# Nanobody replacements against a DUF4174 domain protein

The nanobody covered a mixed surface of helices, strands and loops on a DUF4174 domain-containing protein from Bacteroidota, with hydrophobic side chains lying among polar and charged ones. All structures here were computed, and each change in binding reflects a model's assessment of the predicted interface, not a measurement.

Target sequence: MNYLKKILFALPLFGALLGSAQDLSKHKWENRLILLITDDENNSTFKSQIVEFRKDLTGLNERKLIIYQVMPGEYKTGLNGETKIKSSRLYKDYKKSDAGFEVVLLGLDGGVKLQQNELLSLEKLYATIDAMPMRRREIERK

Starting nanobody: DVQLQESGGGLVQAGGSLRLSCAASGSISRVLIMGWWRQAPGKEREFVARINNRRSTKLADSVKGRFTISIDSAENTLALQMNRLKPEDTAVYYCFAQGVLEYWGQGTQVTVSS

Predicted starting complex, target first:
Amino acid sequence: MNYLKKILFALPLFGALLGSAQDLSKHKWENRLILLITDDENNSTFKSQIVEFRKDLTGLNERKLIIYQVMPGEYKTGLNGETKIKSSRLYKDYKKSDAGFEVVLLGLDGGVKLQQNELLSLEKLYATIDAMPMRRREIERK
Amino acid sequence: DVQLQESGGGLVQAGGSLRLSCAASGSISRVLIMGWWRQAPGKEREFVARINNRRSTKLADSVKGRFTISIDSAENTLALQMNRLKPEDTAVYYCFAQGVLEYWGQGTQVTVSS
């Protein structure tokens, strides 16, 4: 089997994966992202996570956070989640456990900085973000 | 809360131009991104363009080179200049504003006749 055939078959697959990554790539070096990944919108930890984040919308905005709510076949944007976008890619790319809920923090570089199955408190979220070098520079400019 | 009001939609011949506007009011300091989505009949809503607070822009491939997004911070007005319009651009165009929360306008119809 020659290398040209292997390369050709891989390019369509990478193009498909880049489509989902391109949806998030627009945030790179501009926003930090939180993915709230749930199998069911009625999941109790997912609901509690929404309530936790609503306690301090200003603090979340100051840290340049954009929220995605991710289900197996669709995602919504924003903590209020009004518009559904049909896609399974965010779920497939970021869900890592069998738990019904996961929260994922992506840094400005698009890298995963935190991923857990239990509720992520504002305190832990802020401690994690505020220790990052780019966040320290944002604070110094103020 | 943030309120968004679109204007500038209408009927235009293919090859023509339209300029959409979106006036933002309310708690606009909580907005990190503004932009446009569109929805054609029988299709899902699709991304068109966005602009952030540092004036970085992103456009969908289908409109790149034809559409331009800009913001007038003095009037808190988002604009979408649409040139070389095609029948495929026919849709309801929605202004959106995004931070931790997401806000949408009611939409404005753009119809491109052949």

Residues are numbered sequentially along each chain, without an antibody numbering scheme. In the starting model, the binder's CDR1 lay near target Asn61 and Ile66, CDR2 faced Lys26 and Glu30, and CDR3 reached Leu57, Leu79 and Asn80. The framework met the target from Thr83 to Lys86. Each step made one replacement in the reference, meaning the best design up to that point, and was judged against it.

## 1. Leu101Glu

Binder Leu101, in CDR3, rested against target Leu57, Leu79 and Asn80. Replacing it with glutamate was predicted to be neutral, and the reference stayed. Glu101 kept only the Asn80 contact, while binder Val100 gained target Leu65 and Ile67. Those gains may have offset the loss, and the position apparently did not require a hydrophobic residue.

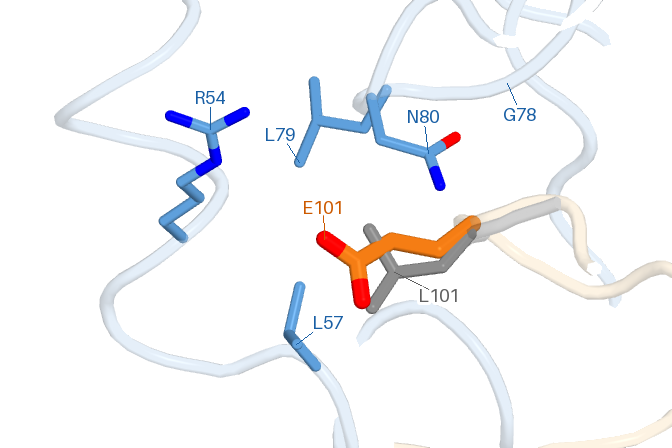
Leu101Glu near target Leu57, Leu79 and Asn80, with the old side chain in gray, the new one in orange and target residues in blue. Each close-up shows one of several predicted models, with close polar atoms joined by dashes; the discussion ignores those that don't recur across predictions.

## 2. Leu101Phe

The same leucine, beside target Leu57, Leu79 and Asn80, became phenylalanine. This was predicted to be deleterious. The ring touched the same residues, but the backbone of binder Glu102 lost its hydrogen bond to target Asn80. The rigid bulk may have nudged the loop out of position.

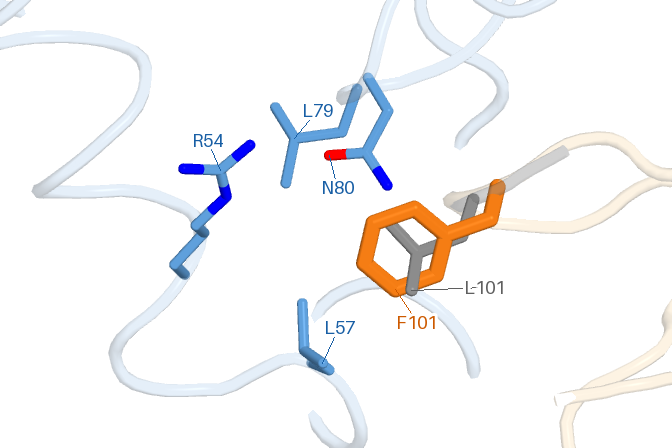
Leu101Phe with target Leu57, Leu79 and Asn80.

## 3. Leu101Ala

Alanine cut back the side chain that had reached target Leu57, Leu79 and Asn80. The change was predicted to be strongly deleterious, and the binder could no longer be placed reliably. Since glutamate had been tolerated, the position seemed to need a side chain of moderate length, which a methyl group could not supply.

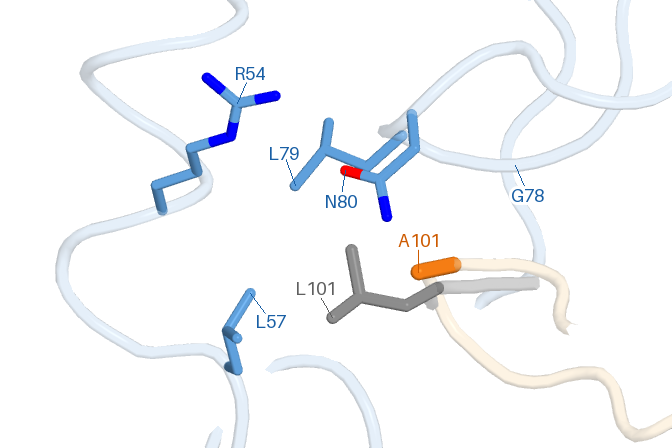
Leu101Ala beside target Leu57, Leu79 and Asn80.

## 4. Val100Arg

Binder Val100, in CDR3, nestled against target Leu60, Asn61 and Leu79, and its backbone hydrogen-bonded to Asn61 and to the Leu79 backbone. Arginine here was predicted to be strongly deleterious. No trustworthy complex emerged, but a long, charged side chain probably could not fit this largely hydrophobic space.

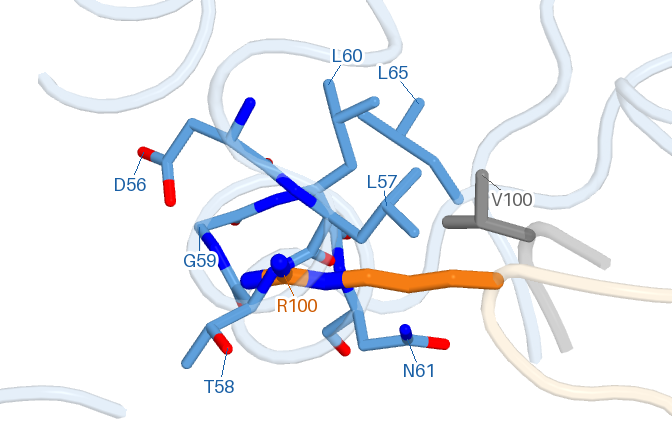
Val100Arg overlaid on the reference pose, near target Leu57, Leu60, Asn61 and Leu65.

## 5. Leu32Gln

In CDR1, binder Leu32 lay against target Lys64 and Ile66. Its replacement by glutamine was predicted to be beneficial, and the variant became the reference. Gln32 hydrogen-bonded to target Asn31, Asn61 and the Leu65 backbone, while lying against Asn61 and Lys64. An amide both donates and accepts hydrogen bonds, so it likely satisfied polar groups that leucine could not.

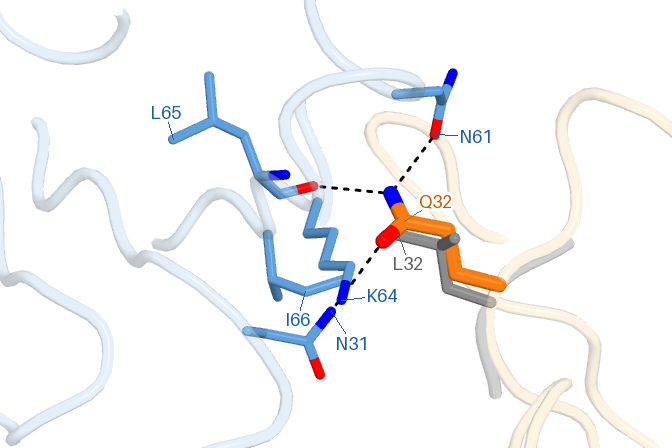
Leu32Gln among target Asn31, Asn61, Lys64, Leu65 and Ile66.

## 6. Gln98Asp

Binder Gln98, in CDR3, leaned on target Ile66. Aspartate in its place was predicted to be strongly deleterious, leaving the binding geometry uncertain. The shorter side chain may have given up that contact while bringing a charge close to a hydrophobic surface.

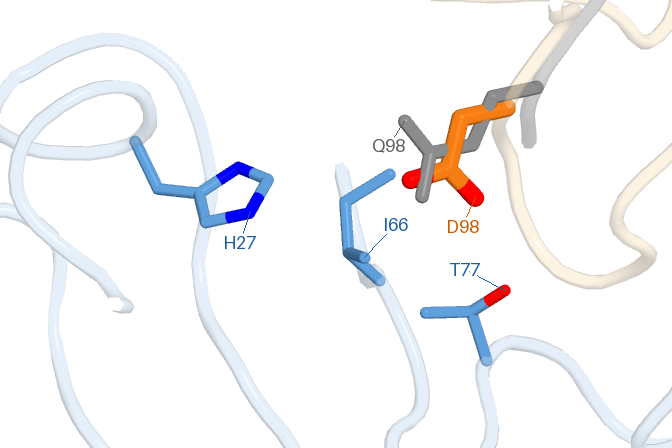
Gln98Asp with target His27, Ile66 and Thr77.

## 7. Gly99Lys

Binder Gly99, in CDR3, only grazed target Asn61, Leu65 and Ile66. Introducing lysine was predicted to be strongly deleterious. Lys99 contacted target Asn61, but the binder shifted, and its Gln32 lost hydrogen bonds to Asn61 and the Leu65 backbone. Binder Arg30 left target Leu57, and like charges approached: binder Arg50 with target Lys26, and binder Glu102 with target Glu82. There was probably too little room for the added side chain.

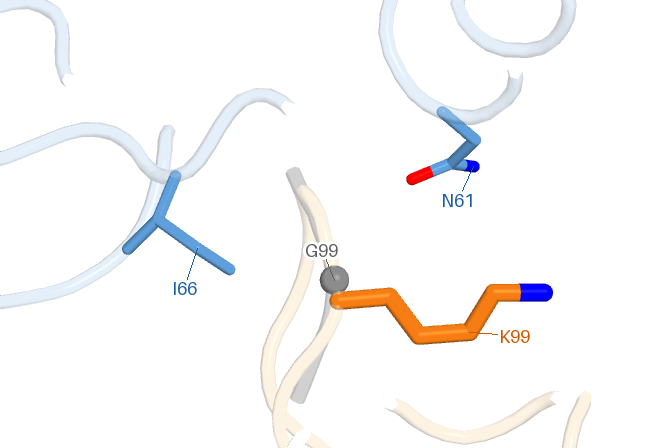
Gly99Lys next to target Asn61 and Ile66.

## 8. Gln32Ile

Isoleucine replaced binder Gln32, which had hydrogen-bonded to target Asn31, Asn61 and the Leu65 backbone. The predicted effect was strongly deleterious. Ile32 touched target Lys64 and Ile66, as the original leucine had, without those bonds, and binder Trp104 lost its hydrogen bond to target Thr83. This supported the inference that the amide gave glutamine its advantage.

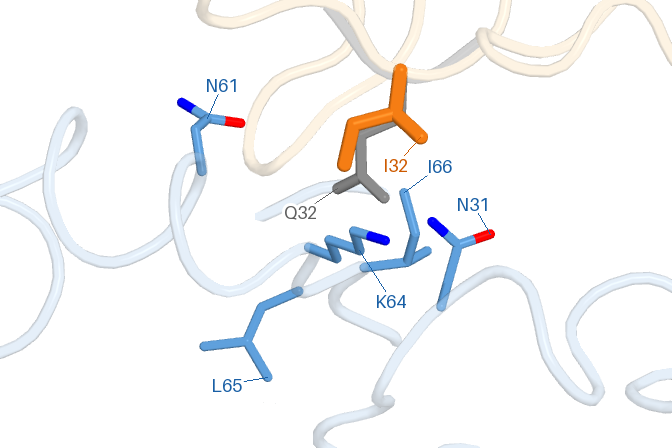
Gln32Ile, with the earlier binder overlaid on the new pose, among target Asn31, Asn61, Lys64 and Ile66.

## 9. Val100Trp

Binder Val100, now touching target Ile67 as well as Leu60, Asn61 and Leu79, became tryptophan. Predicted to be strongly deleterious, the variant yielded no dependable placement. Both tryptophan and arginine are far larger than valine, so size was the likelier common problem than charge.

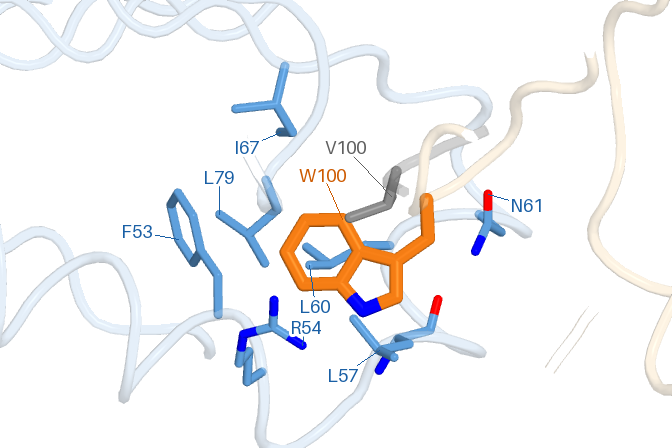
Val100Trp overlaid on the reference pose, near target Leu57, Leu60, Ile67 and Leu79.

## 10. Arg30Lys

In the reference, binder Arg30 of CDR1 lay along target Leu57. Exchanging it for lysine was predicted to be neutral and was not carried forward. Lys30 retained that contact and added a backbone hydrogen bond to target Asn61. Either long, basic side chain seemed to serve.

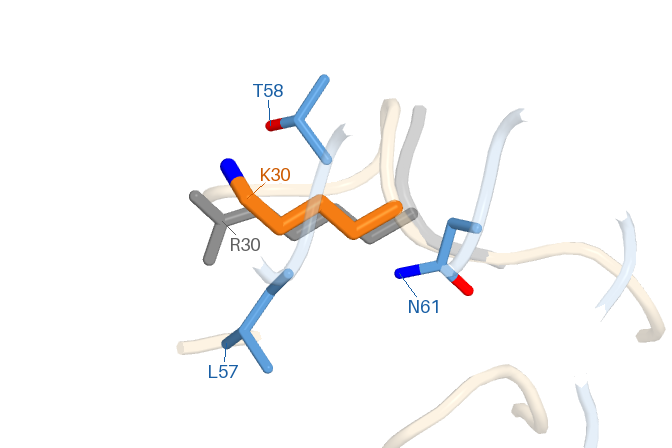
Arg30Lys beside target Leu57, Thr58 and Asn61.

## 11. Leu101Phe

Phenylalanine again replaced binder Leu101, still against target Leu57, Leu79 and Asn80, this time in the design carrying Gln32. It was predicted to be strongly deleterious. The ring additionally reached target Glu82, but the binder's Glu102 backbone again lost its bond to Asn80, and binder Arg30 left target Leu57. The repeated loss suggested that the ring disturbed the neighboring backbone.

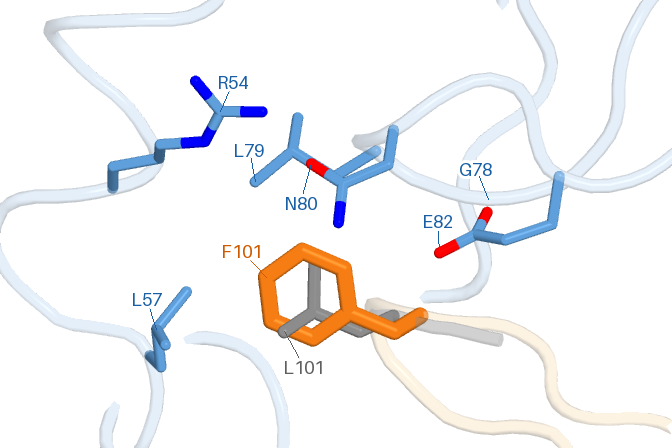
Leu101Phe with target Leu57, Leu79, Asn80 and Glu82.

## 12. Gln98Ser

Binder Gln98, resting on target Ile66, was shortened to serine. The prediction was deleterious. Ser98 hardly reached Ile66, and binder Glu102 lost a hydrogen bond to target Thr83. Binder Arg30 moved from target Leu57 to Thr58 and Asn61, and binder Arg54 formed a salt bridge with target Glu30, without making up the difference. Together with aspartate, this suggested that glutamine's length mattered.

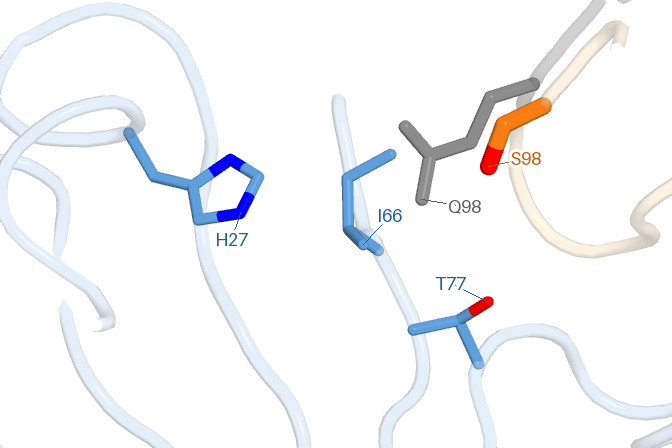
Gln98Ser near target His27, Ile66 and Thr77.

## 13. Gly99Ser

Serine added a small side chain at binder Gly99, which had skimmed target Asn61, Leu65 and Ile66. This was predicted to be deleterious. Ser99 made no firmer contact, while binder Val100 traded target Leu79 for Leu57 and binder Arg30 lost Leu57. The loop may have depended on glycine's small size or backbone freedom.

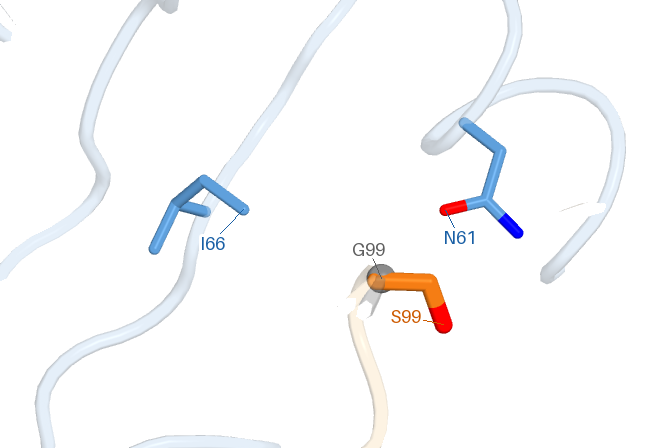
Gly99Ser next to target Asn61 and Ile66.

## 14. Arg50Gln

Binder Arg50, in CDR2, formed a salt bridge with target Glu30 and a hydrogen bond to the Lys26 backbone. Glutamine was predicted to be beneficial, and this design became the reference. Gln50 gave up both bonds and settled against target Lys26. Binder Arg30 gained a hydrogen bond to target Thr58 and binder Glu44 met target Lys86, while binder Glu102 lost its bond to Thr83. Removing a positive charge beside Lys26 may have outweighed the salt bridge.

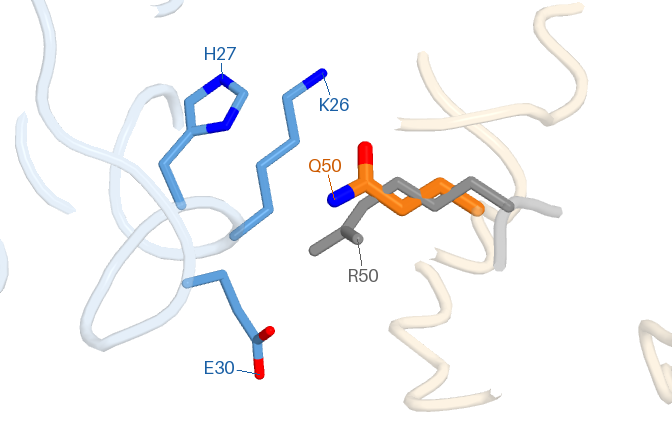
Arg50Gln facing target Lys26, His27 and Glu30.

## 15. Val100Leu

Leucine lengthened binder Val100, which sat against target Leu60, Asn61 and Leu79. Though conservative, the replacement was predicted to be deleterious. Leu100 reached target Leu57, Leu65 and Ile67 and kept the backbone bond to Leu79, but no longer nestled against that residue. Binder Ile33 gained target Ile66, and binder Glu102 bonded to the Thr83 backbone. The added contacts did not explain the decline, though it fit a pocket sized for valine.

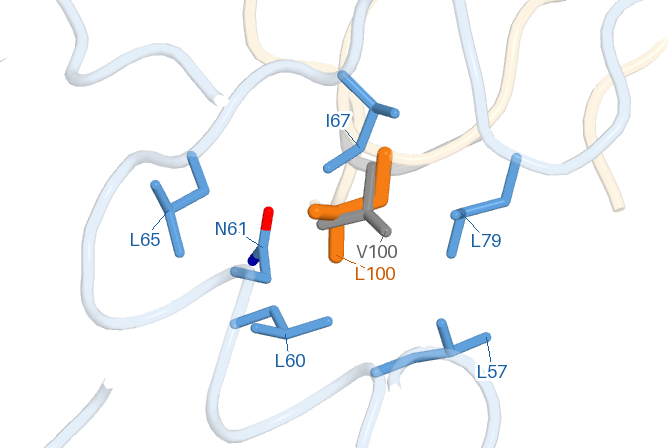
Val100Leu among target Leu57, Leu60, Leu65, Ile67 and Leu79.

## 16. Glu102Gly

Binder Glu102, in CDR3, touched and hydrogen-bonded to target Thr77, and its backbone bonded to Asn80. Glycine was predicted to be beneficial and was kept in the new reference. The Asn80 bond survived, binder Ser29 gained a backbone hydrogen bond to target Asn61, and binder Arg45 met target Ile85. Binder Gln32 switched its bond from the target's Leu65 backbone to the Asn61 backbone. Losing the side chain may have let the binder seat more comfortably.

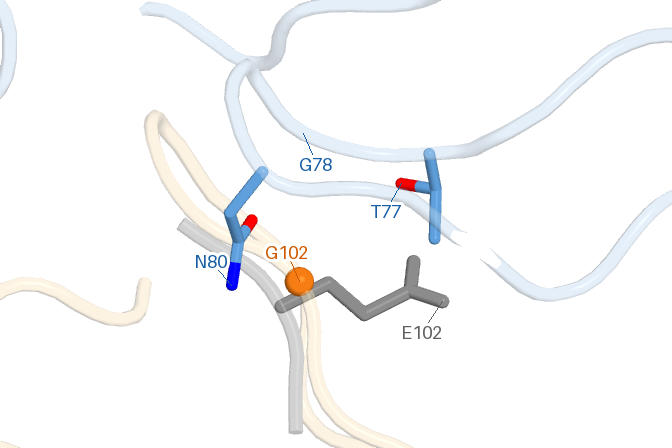
Glu102Gly beside target Thr77, Gly78 and Asn80.

## 17. Ile33His

Binder Ile33, in CDR1, contacted target Ile66. Histidine was predicted to be neutral, so the reference kept isoleucine. His33 only brushed target Lys26, His27, Asn31 and Ile66, while binder Gln98 gained a hydrogen bond to Lys26. The isoleucine contact was apparently dispensable or compensated.

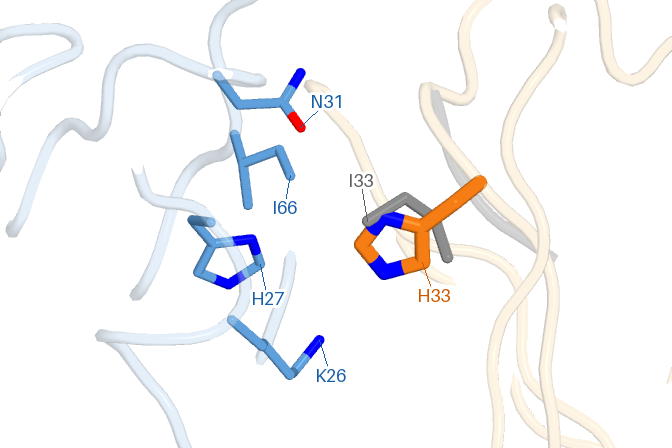
Ile33His near target Lys26, His27, Asn31 and Ile66.

## 18. Gln32Asn

Asparagine shortened binder Gln32, which hydrogen-bonded to target Asn31 and Asn61 and touched Lys64 and Ile66. This was predicted to be deleterious. Asn32 kept a bond to Asn61 and the Ile66 contact, but lost Asn31, Lys64 and the Asn61 backbone. The amide apparently needed glutamine's extra methylene to reach all its partners.

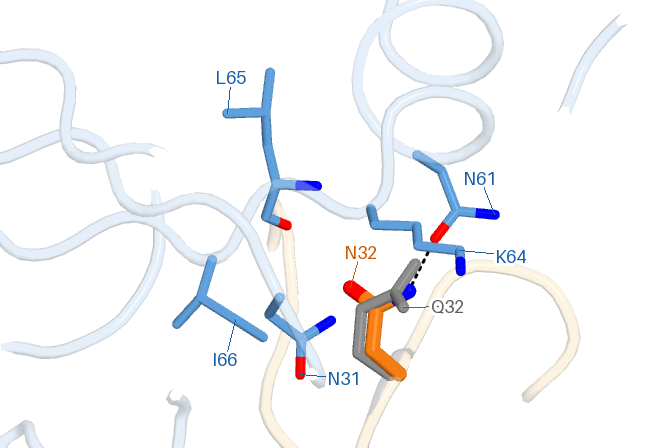
Gln32Asn among target Asn31, Asn61, Lys64 and Ile66.

## The resulting design

The best design came from step 16 and carried Leu32Gln, Arg50Gln and Glu102Gly. Its interface was modelled with confidence, and its predicted binding was far better than that of the start.

Final nanobody: DVQLQESGGGLVQAGGSLRLSCAASGSISRVQIMGWWRQAPGKEREFVAQINNRRSTKLADSVKGRFTISIDSAENTLALQMNRLKPEDTAVYYCFAQGVLGYWGQGTQVTVSS

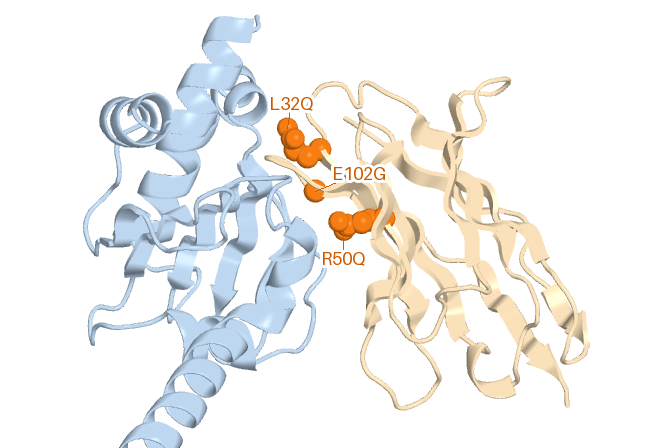
The final complex, with the target in pale blue, the binder in pale orange and side chains differing from the start as orange spheres.

## What this target favored

The predictions favored a closely fitted CDR3. Binder position 100 did best with valine against target Leu60, Asn61 and Leu79, and position 99 with glycine, whose backbone bonded to that of target Ile67 in the final model. Position 98 favored glutamine, which ultimately lay against target Ile66 and hydrogen-bonded to Tyr68 and Thr77. Position 101 accepted the mid-sized leucine or glutamate. At 102, glycine sufficed to hold the backbone bond to target Asn80.

Outside CDR3, the predictions favored glutamine at binder position 32, bridging target Asn31 and Asn61, and glutamine over arginine at 50, beside target Lys26. Binder positions 30 and 33 each tolerated the one alternative tried. Framework contacts, including binder Trp104 against target Thr77, Thr83 and Ile85, went untested.

The models argued against a side chain at binder position 99, anything larger than valine at 100, phenylalanine or alanine at 101, shorter residues at 98, and hydrophobic or shorter ones at 32. Overall, they favored side chains of the right size and reach over those that merely touched more of the target.